Biochemist: One target residue stands out here: a strand tyrosine that binder residues from more than one loop can reach. The target is 4a-hydroxytetrahydrobiopterin dehydratase from a gammaproteobacterium, and the binder is a nanobody, numbered sequentially along its chain.

Target sequence: MTALADRDIEPLSKASKSPSTEEIKELLNEIPSWKVNYSIDGKYYYLERKFKCSAYPAVISFHNQVAELAETVQHHPEMITEYHYLTVKWWSHSVGGLHVNDFIMAAKCDQIHNTV

Starting nanobody: DVQLVESGGGLVNPGGSLRLSCAASGRTSSILAVGWFRQAPGKEREFVVAIPVVPNSADAVSLEGRFTISRDNAKNTVYLQINSLRPEDTAVYYCASLSDLNGRPPTSPEAWDYWGQGTLVTVSS

Structure prediction before any mutation:
């Protein structure tokens, strides 16, 4: 059994599809601090979590670790840094919303945050 | 199957407010999101706003300053609050539901699986 955070992201192809409603609910159970939101412009669904950090240097350190992971796997989030918070958003252009990879990356973000 | 029923439409003066309701029944556990579209006379159906209805989503979202979409999952109902109504808001308002993420833009009517019959909103001029 492989925890979601330990999975490698899946290769994308023209056959890649978003998870079903049932699959999304199961994946969300593994990342309970994340929310599913619909973008304000109505164009896509995304996963979002606002992480609290102890101080601004911790926010930046966490941001940089997420950014390094994202570049390594070539899947990139939107991030917003604030004085005590990092907000992270995951979604996939190829499917216009959510792919299982977004849930994998969300779980990896949780794992990184738990170590800092 | 999912059945959707809109309500709350009617005649209203400019500057007024209305709250539309979209009550879902049937296999409601299969629904990812509910959205609102509208169709003015002689126009195509246009996207207004949508909200995810899975447990890990926001209870309400405000869009464009005048529209607020909200959900009550316990009642299987989604609401559209329209404030500062204008004659150009006159249209039949439809709710729709989405059961998977099929790669189509959510603003496209073709992305949505089930539709209500619509509720008429008339803003006097």
């Amino acid at each position: 059994m492989t925890a979601l955070a330990d999975r490698d992201i899946e290769p994308l192809s023209k056959a890649s599809k978003s998870p079903s409603t049932e699959e999304i609910k199961e994946l969300l159970n593994e990342i309970p601090s994340w929310k599913v939101n619909y973008s304000i412009d109505g164009k896509y669904y995304y996963l979002e979590r606002k992480f609290k950090c102890s101080a601004y240097p911790a926010v930046i350190s966490f941001h940089n670790q997420v950014a390094e992971l994202a570049e390594t796997v070539q899947h990139h989030p939107e991030m917003i840094t604030e004085y005590h918070y990092l907000t992270v958003k995951w979604w996939s252009h190829s499917v216009g919303g959510l792919h299982v990879n977004d849930f994998i990356m969300a779980a990896k973000c949780d794992q990184i945050h738990n170590t800092v | 199957d999912v059945q959707l029923v809109e309500s709350g439409g009617g005649l209203v003066n400019p500057g007024g407010s209305l709250r539309l309701s979209c009550a879902a029944s049937g296999r409601t556990s299969s629904i990812l999101a509910v959205g609102w579209f509208r169709q003015a006379p002689g126009k195509e159906r246009e996207f207004v706003v949508a909200i995810p209805v899975v447990p890990n989503s926001a209870d309400a979202v405000s869009l464009e300053g005048r529209f607020t979409i909200s959900r009550d999952n316990a009642k299987n109902t989604v609401y559209l609050q329209i404030n500062s109504l204008r004659p150009e808001d006159t249209a039949v308002y439809y709710c729709a539901s989405l059961s998977d993420l099929n790669g189509r833009p959510p603003t496209s009517p073709e992305a949505w699986d089930y539709w209500g019959q619509g509720t008429l909103v008339t803003v006097s001029s």

Structural biologist: That tyrosine is target Tyr45. In the starting model it meets binder Ala33 from CDR1 and Leu98 and Leu101 from CDR3. One caution: the structures and the effects we discuss all come from computation, not measurement, and real binding may differ.

Biochemist: Tell me whether a four-edit design affects how the binder binds: phenylalanine in place of Ser57, tyrosine in place of Leu98, asparagine in place of Ser99 and histidine in place of Pro106.

Structural biologist: It seems to: predicted binding weakens, and the start remains the best design so far. In the start, CDR3's Leu98 lies against target Tyr45, Pro106 against target Tyr38 and Lys43, and Ser99's backbone hydrogen-bonds to target Thr21. Ser57, in CDR2, only grazes target Val36. The variant's pose is uncertain, so no single edit can be blamed.

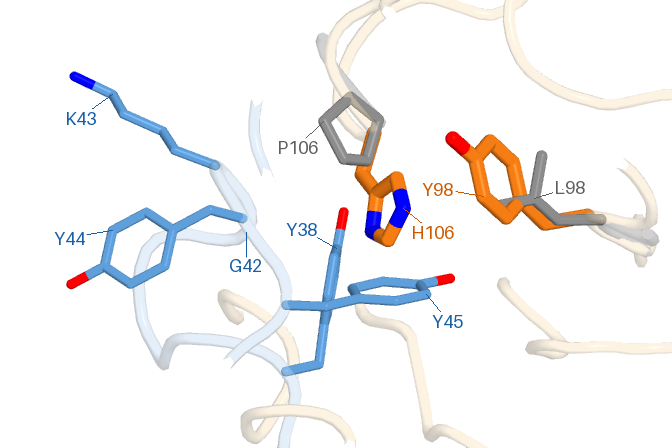
Close-up of histidine in place of Pro106 and tyrosine in place of Leu98, laid onto the earlier design's pose: old side chains gray, new ones orange, and target Tyr38, Gly42, Lys43, Tyr44 and Tyr45 blue. Only one of the repeated predictions is pictured each time, with dashes for its possible hydrogen bonds; a bond that most other predictions lack is treated as absent in the text.

Biochemist: Does arginine in place of Ser99, alone, retain less affinity than the best design so far?

Structural biologist: Yes, it is predicted to retain less, so Ser99 stays. This CDR3 residue holds target Thr21 through its backbone, which a new side chain need not disturb. The model gives no reliable pose for the variant, and the contacts don't explain the loss.

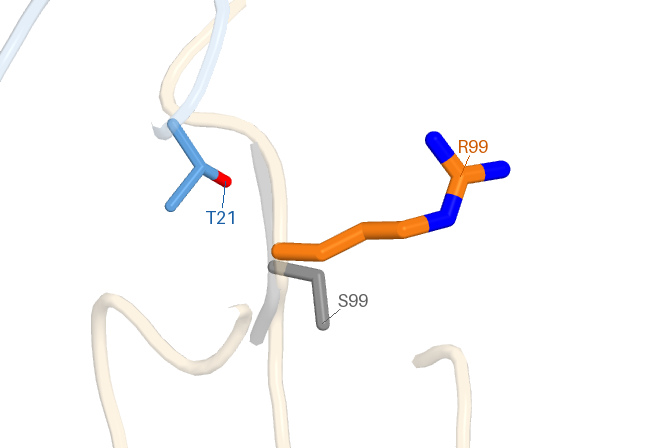
Close-up of arginine in place of Ser99, with target Thr21.

Biochemist: Is the design with leucine in place of Ser29 going to bind the target worse?

Structural biologist: Yes, worse, by prediction, and it is set aside. Ser29 sits in CDR1, its backbone hydrogen-bonded to target Lys25. Leucine's pose is unclear. A plausible reason is polarity: a greasy side chain replaces a small polar one beside a charged lysine.

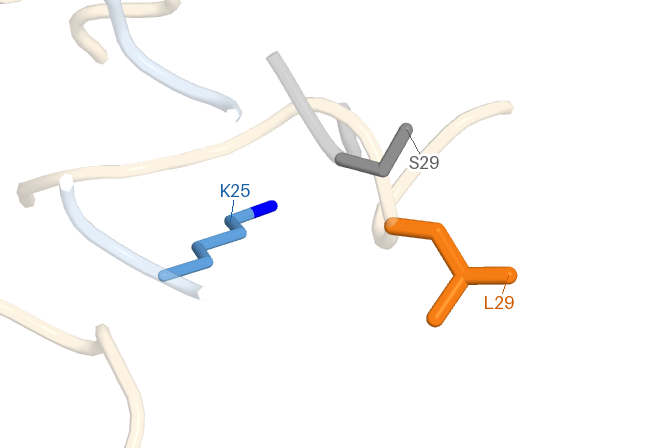
Close-up of leucine in place of Ser29, with target Lys25.

Biochemist: Does alanine in place of Leu101 affect binding?

Structural biologist: It seems to: binding is predicted to improve, and this becomes the best design so far. Leu101, in CDR3, lies against target Ser18, Tyr45 and Leu98; alanine merely brushes Ser18. Elsewhere, binder Pro55 gains contact with target Lys25 and Asp100 a hydrogen bond to target Thr21, while binder Leu32 leaves target Ile24. Perhaps the smaller side chain lets the rest of the interface settle better.

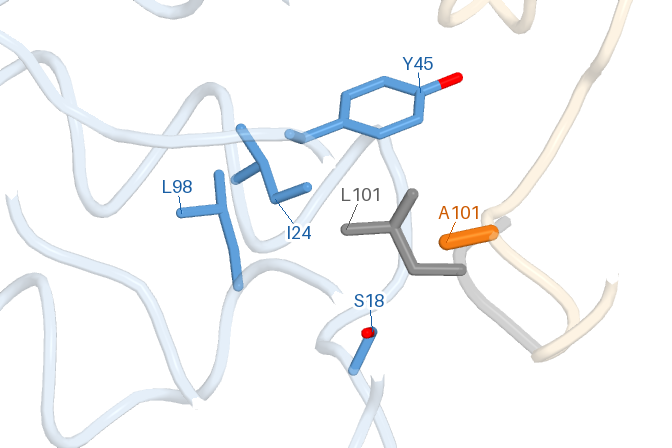
Close-up of alanine in place of Leu101, with target Ser18, Ile24, Tyr45 and Leu98.

Biochemist: Next, four edits together: serine in place of Ala33, arginine in place of Ser99, glycine in place of Asn102 and isoleucine in place of Pro106. Does this design retain less affinity than the best design so far?

Structural biologist: No, it is predicted to hold more, and all four edits carry forward. In CDR1, Ser33 swaps Ala33's packing against target Tyr38 and Tyr45 for a hydrogen bond to Tyr45. In CDR3, Arg99 keeps the backbone bond to target Thr21, and Gly102 lightly meets target Ser18, Val95 and Gly96, where Asn102 had no steady contact. Ile106 stays against target Tyr38 and Gly42, adding a backbone pairing with Gly42. The credit can't be divided, though arginine at 99 evidently can be accommodated in this company.

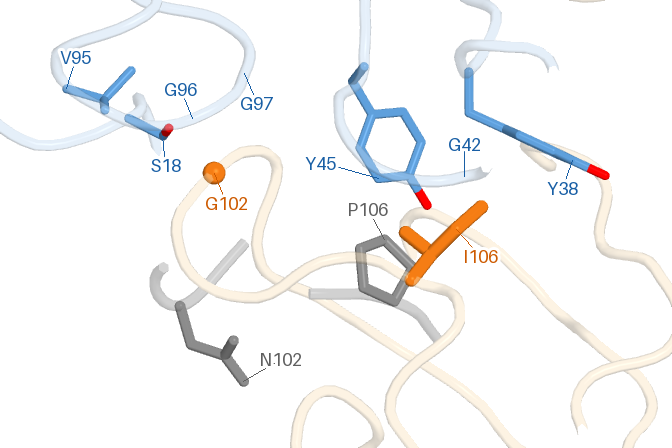
Close-up of isoleucine in place of Pro106 and glycine in place of Asn102, with target Ser18, Tyr38, Gly42, Tyr45, Val95, Gly96 and Gly97.

Biochemist: In that new background, is leucine in place of Ala101 going to bind worse?

Structural biologist: Yes, worse, the model expects, so alanine stays. Ala101 has only light contacts, while leucine presses on target Ser18, Tyr45 and Leu98. More contact doesn't help here; leucine's size is the likely problem, in line with the earlier exchange at this position.

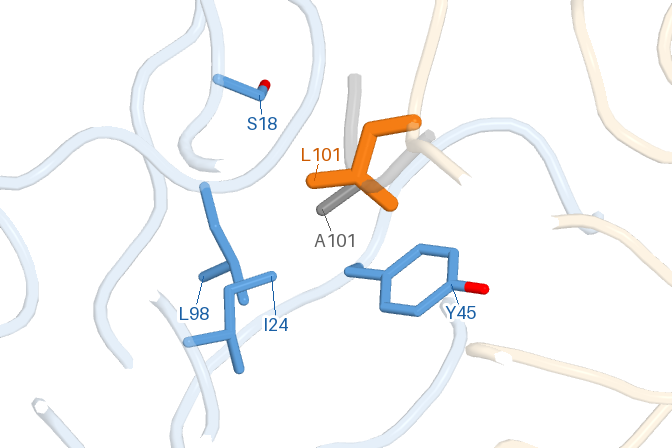
Close-up of leucine in place of Ala101, with target Ser18, Ile24, Tyr45 and Leu98.

Biochemist: Tell me whether tryptophan in place of Gly103 affects binding.

Structural biologist: It seems to: predicted binding weakens, and glycine is kept. Gly103, in CDR3, just skims target Val95 and Gly96. Tryptophan covers target His93, Ser94, Val95 and Gly96, and adds hydrogen bonds to that stretch. The contacts alone would suggest a gain, so they don't explain the result; the bulk may carry a cost they don't show.

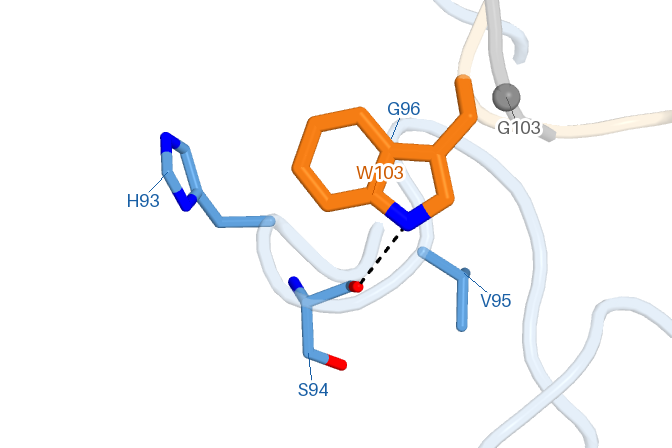
Close-up of tryptophan in place of Gly103, with target His93, Ser94, Val95 and Gly96.

Biochemist: Does a design with aspartate in place of Ser33, alanine in place of Val54, proline in place of Ala101 and serine in place of Gly103 retain less affinity than the best design so far?

Structural biologist: Yes, far less, by prediction, and none of it is kept. Before the edits, Ser33 hydrogen-bonds to target Tyr45, and Val54, in CDR2, sits against target Leu28 and Val36. Ala101 and Gly103 touch only lightly. Afterwards the pose can't be trusted, and the four edits can't be told apart.

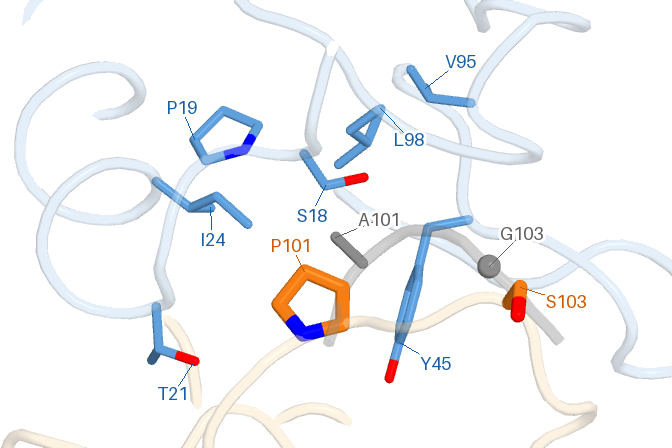
Close-up of proline in place of Ala101 and serine in place of Gly103, with target Ser18, Pro19, Thr21, Ile24, Tyr45, Val95 and Leu98.

Biochemist: Is methionine in place of Val54 going to bind worse?

Structural biologist: Yes, much worse, the prediction says, so valine remains. Valine touches target Leu28 and Val36; methionine keeps only Val36. The longer side chain probably fits this spot less well than compact valine.

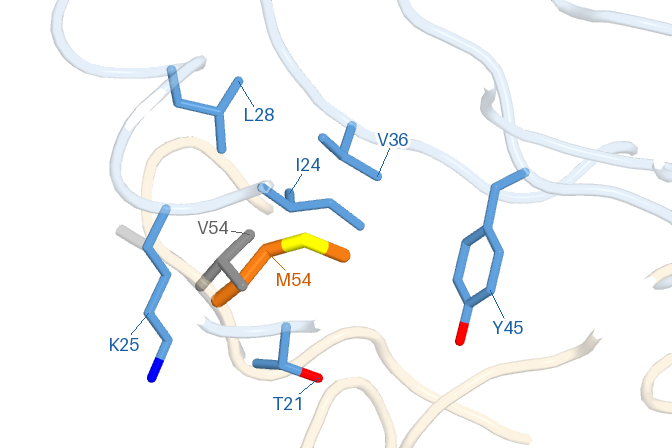
Close-up of methionine in place of Val54, with target Thr21, Ile24, Lys25, Leu28, Val36 and Tyr45.

Biochemist: Does valine in place of Pro52 affect how the binder binds?

Structural biologist: It seems to: binding is predicted to improve by a large margin, giving a new best design so far. Pro52, in CDR2, contacts target Val36 and Tyr38. Valine keeps Val36 and trades Tyr38 for Tyr45. Both side chains are hydrophobic, and so modest a swap doesn't explain so large a gain.

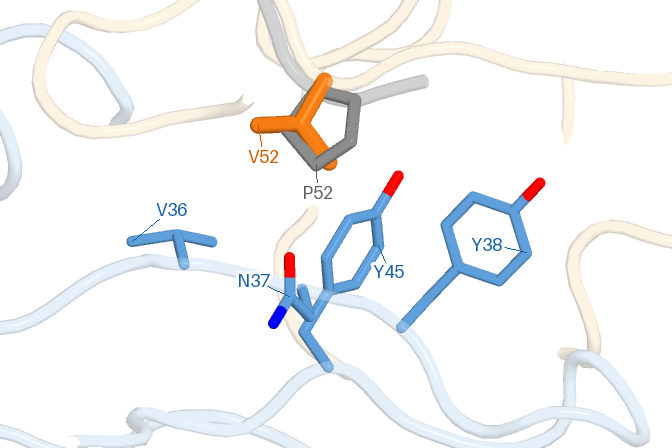
Close-up of valine in place of Pro52, with target Val36, Asn37, Tyr38 and Tyr45.

Biochemist: With Val52 in place, does leucine in place of Ala101 retain less affinity than the best design so far?

Structural biologist: Yes, far less, in the model's estimate, and alanine stays. Ala101 now pairs backbone to backbone with target Leu98 and rests against it. Leucine moves to target Tyr45 instead. Binder Leu98 loses that tyrosine, and the backbone bonds from Gly102 to target Ser18 and Gly103 to target Val95 disappear. Leucine's bulk likely disturbs the loop's arrangement.

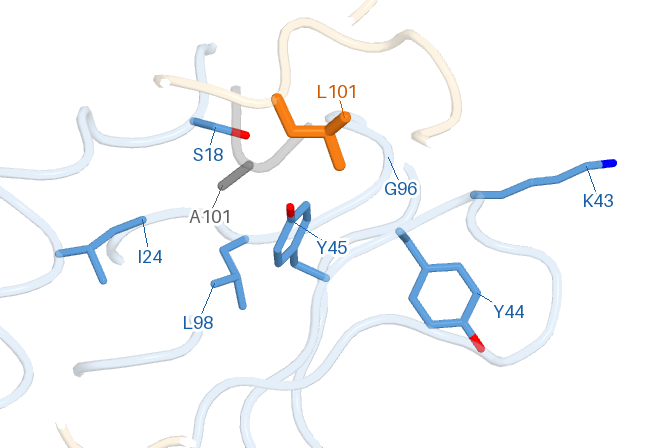
Close-up of leucine in place of Ala101 beside Val52, with target Ser18, Ile24, Lys43, Tyr44, Tyr45, Gly96 and Leu98.

Biochemist: Is a design with leucine in place of Ser29, methionine in place of Leu32, glycine in place of Ala101 and tyrosine in place of Pro105 going to bind worse?

Structural biologist: Yes, far worse, as predicted, and it goes no further. Ser29 hydrogen-bonds to target Glu22 as well as Lys25, CDR1's Leu32 meets target Tyr45, Ala101 holds target Leu98, and CDR3's Pro105 covers target Lys43. The variant has no dependable pose. Leucine at 29 also loses alone, but the other edits' shares are unknown.

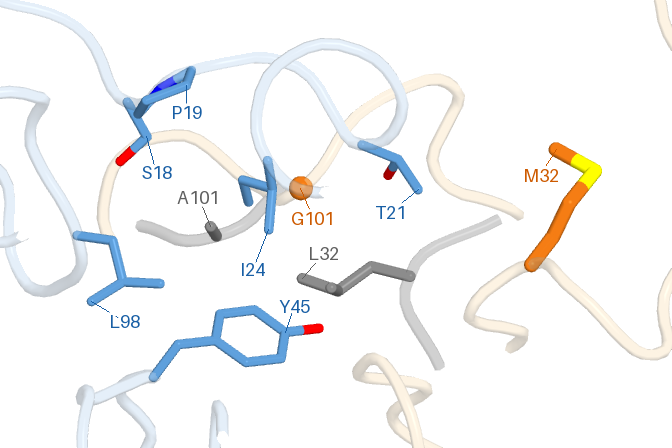
Close-up of glycine in place of Ala101 and methionine in place of Leu32, with target Ser18, Pro19, Thr21, Ile24, Tyr45 and Leu98.

Biochemist: Tell me whether threonine in place of Val54 affects binding.

Structural biologist: It doesn't appear to: predicted binding is about the same, and the valine version stays as the reference. Valine contacts target Lys25 and Val36; threonine contacts Lys25 and Leu28. Binder Ser57 gains a hydrogen bond to the backbone of target Val36, while Asn56 loses its backbone pairing there. Threonine resembles valine in size and shape, which may be why it is tolerated.

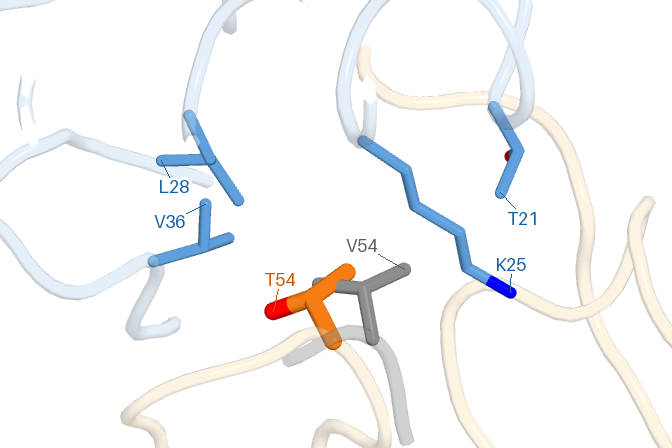
Close-up of threonine in place of Val54, with target Thr21, Lys25, Leu28 and Val36.

Biochemist: Does a design with aspartate in place of Ser30, histidine in place of Leu32, valine in place of Ser57 and phenylalanine in place of Leu98 retain less affinity than the best design so far?

Structural biologist: Yes, far less, on prediction, so it is dropped. Ser30, in CDR1, gives target Thr21 a backbone hydrogen bond, Leu32 and Leu98 both lie against target Tyr45, and Ser57 grazes target Val36. The new pose is unreliable. Two edits alter the greasy contacts on Tyr45, but the blame can't be assigned.

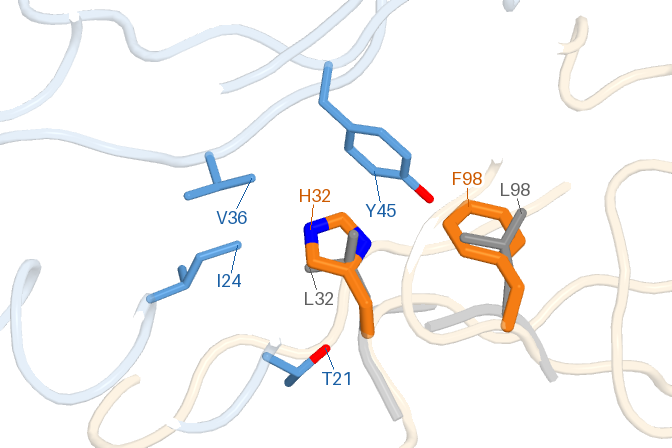
Close-up of histidine in place of Leu32 and phenylalanine in place of Leu98, laid onto the earlier design's pose, with target Thr21, Ile24, Val36 and Tyr45.

Biochemist: Is glutamine in place of Gly102 going to bind worse?

Structural biologist: Yes, worse, by prediction, and glycine stays. Gly102's backbone bonds to target Ser18. Glutamine only skims target Lys17, Ser18, Val95 and Gly96. Ala101 takes over the Ser18 bond but gives up its backbone pairing with target Leu98. The added side chain probably crowds a place that suits glycine.

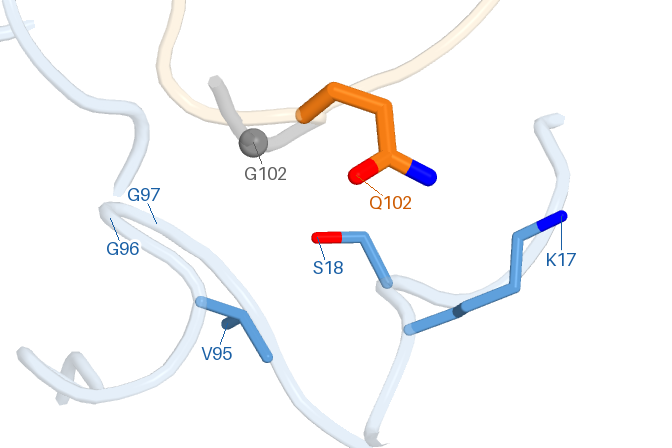
Close-up of glutamine in place of Gly102, with target Lys17, Ser18, Val95, Gly96 and Gly97.

Biochemist: So which design finishes best?

Structural biologist: The one with Ser33, Val52, Arg99, Ala101, Gly102 and Ile106, predicted to bind far better than the start.

Final nanobody: DVQLVESGGGLVNPGGSLRLSCAASGRTSSILSVGWFRQAPGKEREFVVAIVVVPNSADAVSLEGRFTISRDNAKNTVYLQINSLRPEDTAVYYCASLRDAGGRPITSPEAWDYWGQGTLVTVSS

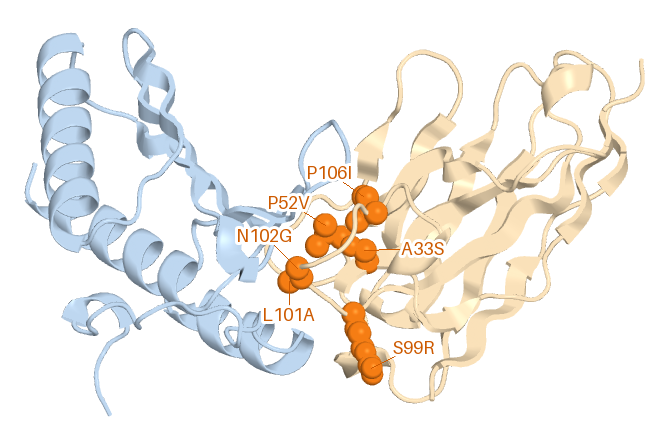
The whole final complex, target pale blue and binder pale orange, with the side chains that differ from the start as orange spheres.

Biochemist: What does this target want from a binder?

Structural biologist: The predictions favor hydrophobic side chains around target Tyr45: Leu32, Val52, Leu98 and Ile106, with Ser33 adding a hydrogen bond. Valine at 52 has the clearest support; changes at 32 and 98 are tested only in groups. Position 54 favors a compact side chain, valine or threonine, over methionine.

In CDR1, a small polar serine suits position 29, near target Glu22 and Lys25, and leucine there is best avoided. Arg27 also forms a salt bridge with Glu22, though no edit tests it.

In CDR3, keep 101 to 103 small: alanine, glycine, glycine. Leucine at 101, glutamine at 102 and tryptophan at 103 each lose alone, even when they add contacts. Arginine at 99 remains ambiguous, losing alone but present in a winning group. The broader lesson is to protect the loop's backbone bonds before filling space.